# Designing a minibinder against a Microbulbifer FabZ family protein

The target is a 3-hydroxyacyl-ACP dehydratase FabZ family protein from Microbulbifer.

Target sequence: MYKTIDIRELIPHREPFLLIDQIVDYSPGVALHAQRSVSESDYWFKGHFPGFPIMPGVLVTEALAQSCAAFLALEAKSITDTQKLAADQVYVLLHSDIKFPKAVFPGAPLELRVKIVSDSDAFREFKVQALQSGKICARGTLKVSATSLQAVDHTKAQPA

Starting binder: SDKMRESAKELIDESGYSEAMREKLLEAYDDYIESMPPQYIKYYFDENGQVRPEARDILLIALESEIEDKKAIKSFYNDDDDQ

In silico complex, binder last:
Amino acid sequence: MYKTIDIRELIPHREPFLLIDQIVDYSPGVALHAQRSVSESDYWFKGHFPGFPIMPGVLVTEALAQSCAAFLALEAKSITDTQKLAADQVYVLLHSDIKFPKAVFPGAPLELRVKIVSDSDAFREFKVQALQSGKICARGTLKVSATSLQAVDHTKAQPA
Amino acid sequence: SDKMRESAKELIDESGYSEAMREKLLEAYDDYIESMPPQYIKYYFDENGQVRPEARDILLIALESEIEDKKAIKSFYNDDDDQ
């Protein structure tokens, strides 16, 4: 099912900045659920914080943004049926409004839920939630824009 | 444990909430602790069952979230943005 999809075929992110492990579920045109293991050995826990390990909220936000990018990559595949189009695009985070009501501790996986709520010419807006053990640890909205790696080399945001 | 619950109640009582909100927060505590993976207890409480100083605000915010977020979790995939 979706769990066998190689994330590296969907989004351009790579270690150490690839923050989602797998797609758990995908509703075309609607939503995506991704998952990430949160291990005590993740590098940020050494410094954030000694004796009190909390995944930084900015990295939870990035995991949510990569989940939005994965959703958009799957949408593009269903429309064009080409991997080339998905592999050539990067998604730039334009705006975030995220609250972090619970700390993310190592141990249980992080469940990343994103739902598209607006699809305009300039950006895509998502409602997002991150959960750990069934409890919200982050929620809010993200706005992302897709751009081609080729367009970034020559002109920004210019319609092809 | 009873010691952990007493410490959490003391924290709630000293934090300036109304009586009605204190009752809701203590109920939220009972639900939150019951559902919490056991290995996370040490991040909130010391070995004597007292709320760790560095976890006091984090715990209060988590309990407020327990009250607010149940509907948000359930309705996430619906067309309603609600709450």

All structures and binding outcomes here are computational predictions, and none has been measured.

## E66L, F76E and Y77F

Binder Glu66 forms salt bridges with target Lys102 and Lys135. Binder Phe76 lies across the target's strands at Arg113–Lys115 and Lys127–Gln129, while neighboring Tyr77 touches target Ala31 and hydrogen-bonds to Arg113.

In terms of predicted binding, this candidate is a large step backward, so the starting binder remains the working design. No reliable bound arrangement emerges. Losing a charge, an aromatic ring and a hydroxyl together leaves several possible causes.

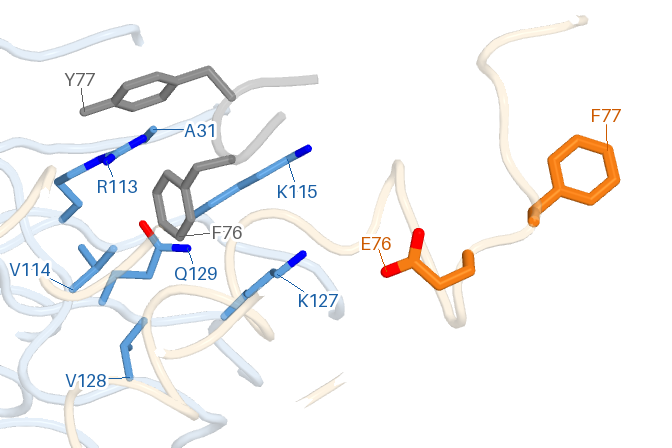
F76E and Y77F overlaid on the earlier pose near target Arg113, Lys115 and Gln129, with old side chains gray, new ones orange and target residues blue. In every panel, a dashed line is a polar contact in that particular model; the description keeps to bonds found in a majority of the models.

## A62Q

Binder Ala62 rests against target Lys102 and makes a backbone hydrogen bond to it.

The A62Q variant is predicted to bind worse and is dropped. Its placement on the target is uncertain. Glutamine may be too large for a spot where the binder's backbone approaches so closely.

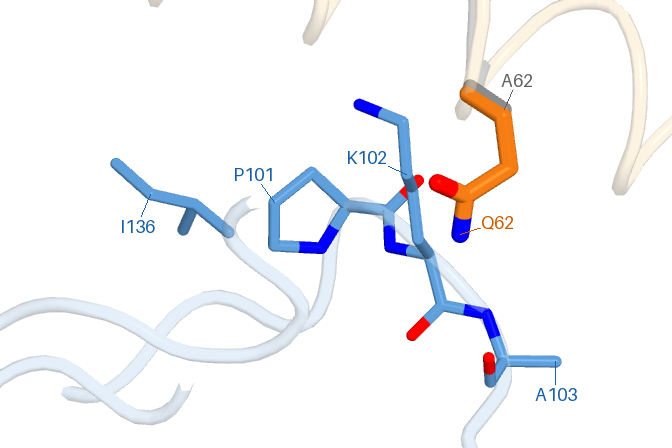
A62Q overlaid on the earlier pose beside target Pro101, Lys102 and Ala103.

## I73A

Binder Ile73 touches target Leu131 and Ile136, and its backbone hydrogen-bonds to Arg113.

For modelled binding, I73A is beneficial, and it enters the working design. Alanine gives up Leu131 but keeps the other contacts. Elsewhere, binder Arg52 and Ala55 now reach target Phe52, and Arg52 hydrogen-bonds to the backbone of target Gly51. The smaller side chain may let the helix settle better along its length.

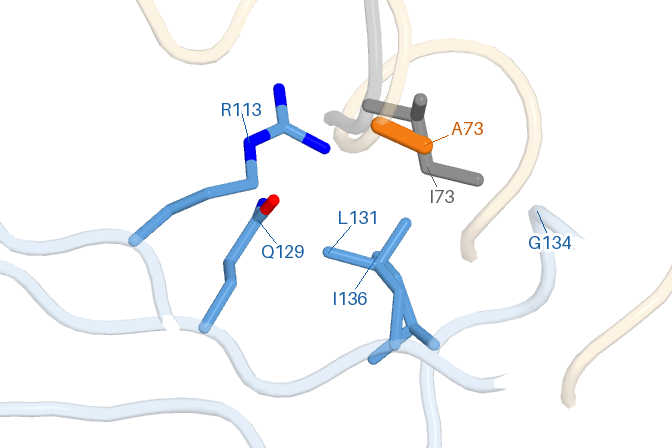
I73A with target Arg113, Leu131 and Ile136.

## Y40D

Binder Tyr40 leans on target Phe105 and Pro106, hydrogen-bonding to Gln132 and the backbones of Phe105 and Ala108.

Y40D is expected to leave the complex about as strong, and it is not adopted. Aspartate retains only the Phe105 contact, and binder Ala55 leaves target Phe52. Despite its many contacts, tyrosine appears dispensable here.

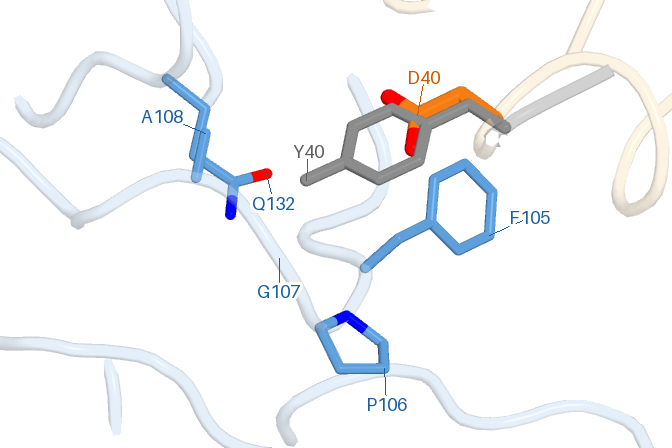
Y40D with target Phe105, Pro106, Ala108 and Gln132.

## E66V, E68D and F76D

Binder Glu66 pairs with target Lys102 and Lys135, and Glu68 grazes target Arg139. Binder Phe76 covers the target's strands, with a backbone hydrogen bond to Lys115.

With these substitutions applied, predicted binding is greatly reduced, and the working design stands. The binder finds no convincing fit. As in the first candidate, the acid at 66 and the ring at 76 disappear together, so their effects cannot be separated.

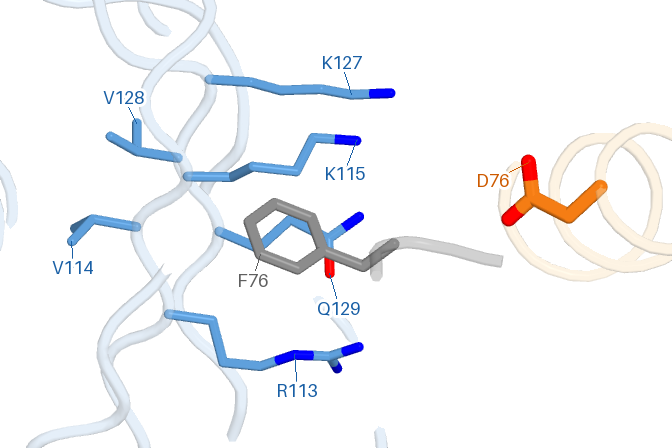
F76D overlaid on the earlier pose near target Arg113–Lys115 and Lys127–Gln129.

## M21Q, Q39E and Y40Q

Binder Met21 and Gln39 have no lasting target contacts, while Tyr40 engages the target's Phe105 loop and Gln132.

In terms of predicted binding, this set is an improvement and becomes the working design. Binder Gln40 touches target Phe105 and hydrogen-bonds to Gln132 and the backbones of Phe105 and Pro106. Binder Glu39 brushes target Gly107, Gln21 makes no steady contact, and binder Lys42 gains a salt bridge with target Glu40. Glutamine's amide can donate hydrogen bonds to backbone carbonyls, which may suit this loop, but the gain belongs to the whole set.

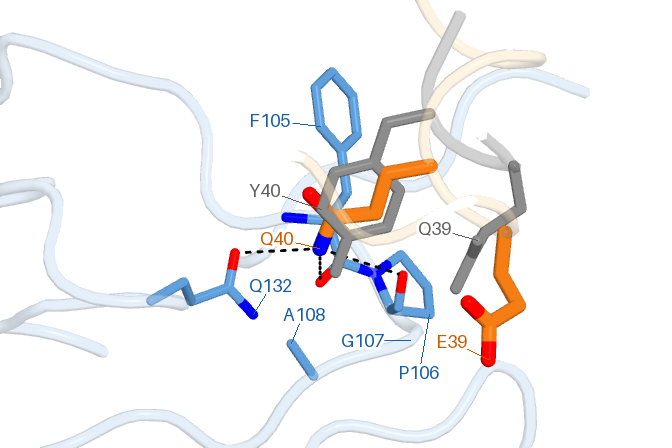
Y40Q and Q39E with target Phe105, Pro106, Gly107 and Gln132.

## P37T, E54Q and A62S

Binder Pro37 touches target Ala108 and Ser133, Glu54 meets target Phe52, and Ala62 sits against target Lys102.

This variant is predicted to bind far worse and is discarded. Binder Gln54 and Ser62 keep their partners, but Thr37 only skims target Gly107 and Ala108, and binder Gln40 loses its hold on Phe105 and Pro106. Proline's rigidity may help position the helix that follows it, though that is not tested alone.

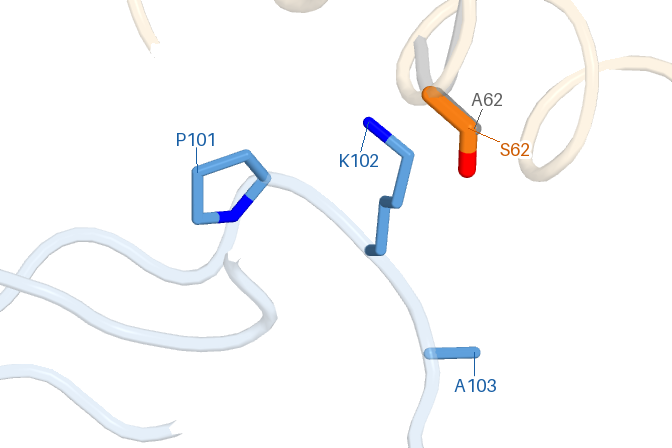
A62S with target Pro101, Lys102 and Ala103.

## I61Y, D69R and A73K

Binder Ile61 lightly touches target Pro101. Binder Asp69 contacts target Ile136 and forms a salt bridge with Arg139, while Ala73 meets Ile136 and the target's Arg113.

For computed binding, the combination is very harmful and is not kept. Binder Tyr61 rests on Pro101, but Arg69 loses the salt bridge and approaches the like-charged target Lys135, and Lys73 has no steady partner. Adding long, positive side chains against this basic patch is a likely cause.

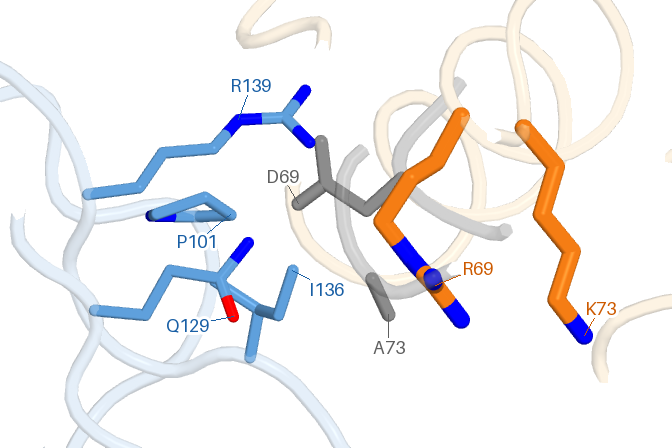
D69R and A73K with target Gln129, Ile136 and Arg139.

## E54Q, I61K and E66D

Binder Glu54 touches target Phe52, Ile61 grazes Pro101, and Glu66 bridges to target Lys102 and Lys135.

These substitutions are expected to strengthen the complex greatly, and all join the working design. Binder Gln54 stays on Phe52, Lys61 brushes target Phe100 and Pro101, and Asp66 preserves the salt bridges. Binder Asp69 now touches target Pro101 and Ala72 touches Arg139, although binder Lys70 comes near the like-charged Lys135. The shorter acid may draw the helix closer, but no substitution is isolated, and the contacts do not clearly explain so large a gain.

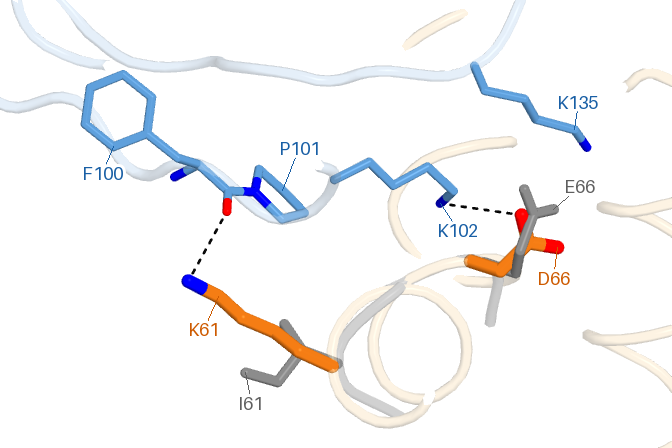
E66D and I61K with target Phe100, Pro101, Lys102 and Lys135.

## Y44N

Binder Tyr44 lies against target Phe105.

With Y44N applied, modelled binding falls sharply, so tyrosine stays. Asn44 has no steady contact and the binder shifts, pulling its Asp31 from target Lys135 and its Tyr32 from Lys102 and Lys135. New salt bridges elsewhere do not compensate. The ring probably anchors the binder's orientation, and may also support its fold.

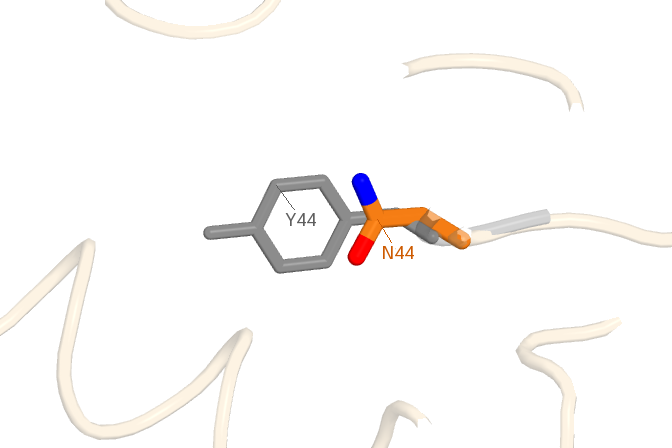
Y44N, with the old binder overlaid on the new pose and no target residue close enough to draw.

## Q83N

Gln83, the binder's last residue, has no persistent target contact.

In terms of predicted binding, Q83N is neither a gain nor a loss, and the working design is unchanged. Asparagine is equally unengaged, as one might expect of a similar side chain on a free tail.

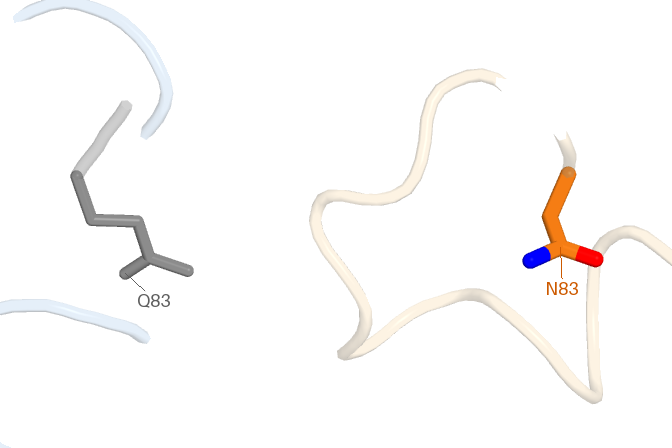
Q83N, with the old binder overlaid on the new pose and no target residue within drawing range.

## Q40L, I58K and A72T

Binder Gln40 hydrogen-bonds to the target's Phe105 loop and Gln132, and Ile58 contacts target Phe52. Binder Ala72 touches target Arg139 and makes a backbone hydrogen bond to Gln129.

This variant is predicted to bind much worse and is set aside. No dependable complex is modelled. Since aspartate was tolerated at 40, lost hydrogen bonds there are a doubtful explanation alone. A charge against Phe52 or crowding at 72 could matter as much.

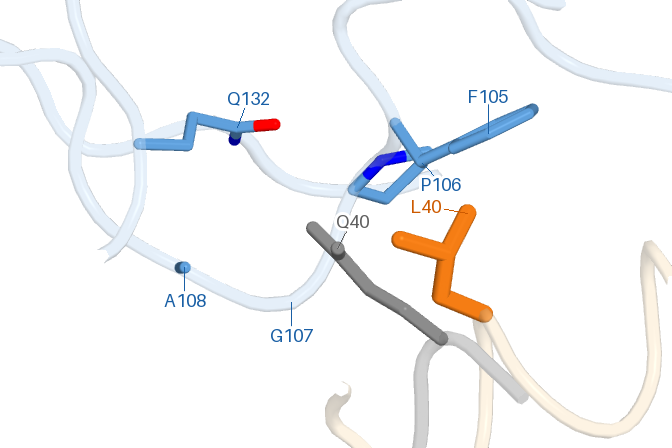
Q40L overlaid on the earlier pose beside target Phe105, Pro106 and Gln132.

## P37V, R52V and D69A

Binder Pro37 skims target Gly107, Ala108 and Ser133, and Arg52 hydrogen-bonds to the backbone of target Gly51. Binder Asp69 touches target Pro101 and Ile136 and pairs with Arg139.

For predicted binding, these substitutions are strongly harmful, and none is retained. Binder Val37 meets Ala108, but Val52 loses contact and Ala69 merely grazes Ile136. The missing salt bridge would fit the D69R candidate, but the missing proline would equally fit the P37T candidate.

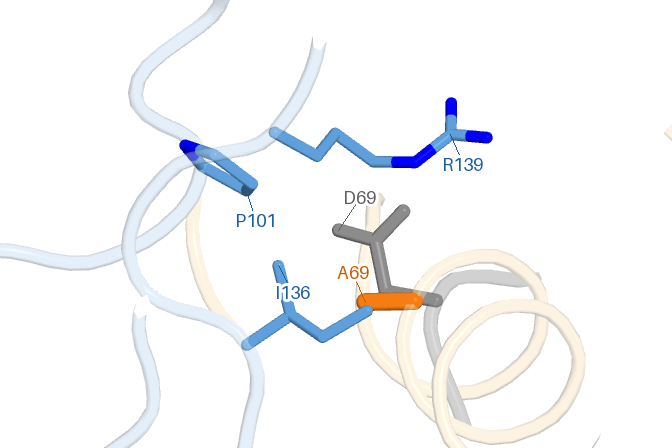
D69A with target Pro101, Ile136 and Arg139.

## D31N, Y43A and D79G

Binder Asp31 forms a salt bridge with target Lys135, and Asp79 brushes target Lys115. Binder Tyr43 contacts target Pro53, Phe105 and Pro106 and hydrogen-bonds to Glu40.

This candidate is expected to weaken the complex considerably and is not carried forward. Binder Ala43 keeps only Phe105, Asn31 scarcely reaches Lys135, and Gly79 loses contact. Nearby, binder Gln40 loses its hydrogen bonds to the target backbone and Lys42 its salt bridge. Removing the ring plausibly loosens this whole patch, though the lost acids may contribute.

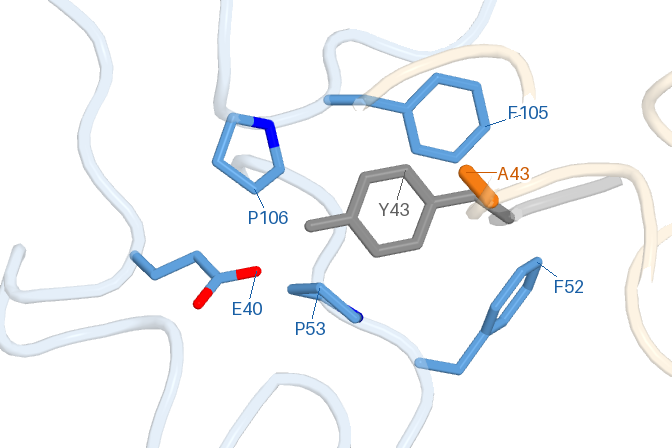
Y43A with target Glu40, Pro53, Phe105 and Pro106.

## Y43R, K61Y and A62Y

Binder Tyr43 fits among target Glu40, Pro53, Phe105 and Pro106. Binder Lys61 grazes target Phe100 and Pro101, and Ala62 sits tightly against Lys102.

With this set applied, predicted binding drops steeply, and the working design holds. The model cannot place the binder with confidence. Arginine may be a poor replacement for a ring among nonpolar residues, and tyrosine at 62 likely crowds the target, as glutamine seemed to.

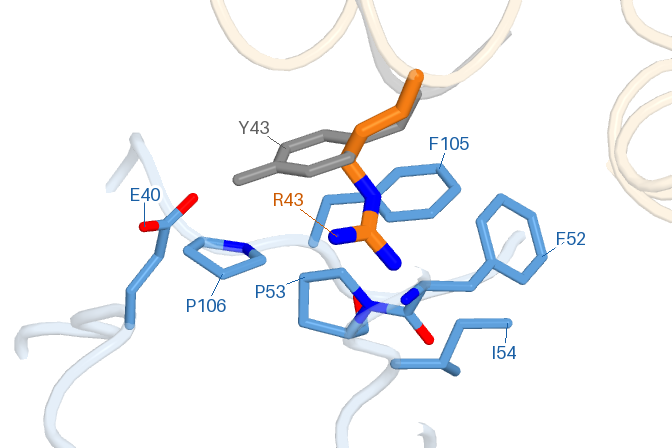
Y43R overlaid on the earlier pose near target Glu40, Pro53 and Phe105.

## D66Q

Binder Asp66 forms salt bridges with target Lys102 and Lys135.

In terms of predicted binding, D66Q is a major step backward, so aspartate stays. Gln66 only hydrogen-bonds to Lys102, and a new salt bridge from binder Asp69 to that lysine does not make up the loss. Glutamine is about the size of the original glutamate, which kept the bridges, so charge is probably what matters. The leucine and valine candidates fit that reading.

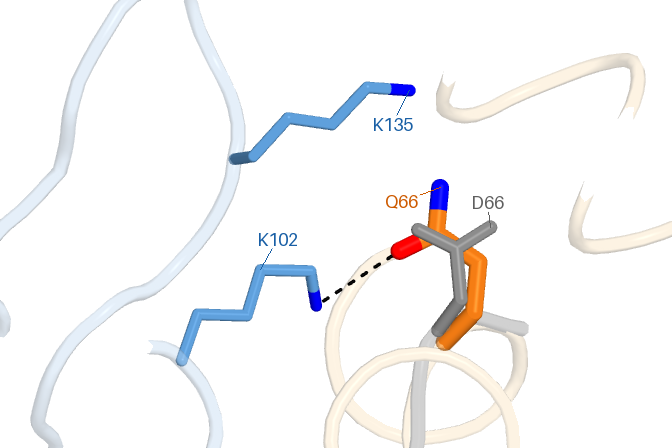
D66Q with target Lys102 and Lys135.

## The resulting design

The best design carries M21Q, Q39E, Y40Q, E54Q, I61K, E66D and I73A. Its interface is modelled with confidence, and it is predicted to bind far better than the starting binder.

Final binder: SDKMRESAKELIDESGYSEAQREKLLEAYDDYIESMPPEQIKYYFDENGQVRPQARDILLKALESDIEDKKAAKSFYNDDDDQ

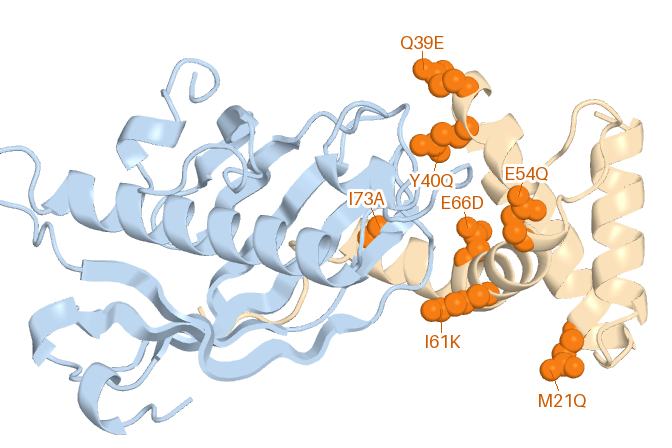
The whole final complex, with the target pale blue, the binder pale orange and side chains that differ from the start as orange spheres.

## What this target wants from a binder

Single substitutions give the clearest evidence. The predictions favor an acid at binder position 66, between target Lys102 and Lys135, and an aromatic ring at 44 against target Phe105. They also favor alanine at 62 and 73, where the binder's backbone lies close to the target.

Combined substitutions give weaker support for binder Tyr43 against target Pro53 and Phe105, Phe76 across the target's strands, and Ile58 against target Phe52. The same holds for binder Pro37 and for acids at 31 and 69 facing target Lys135 and Arg139. Binder position 40 tolerates different polar residues, with glutamine in the best design.

The predictions argue against removing the anchoring rings, enlarging the close-set alanines, and neutralizing or reversing the acids that face the target's basic patch.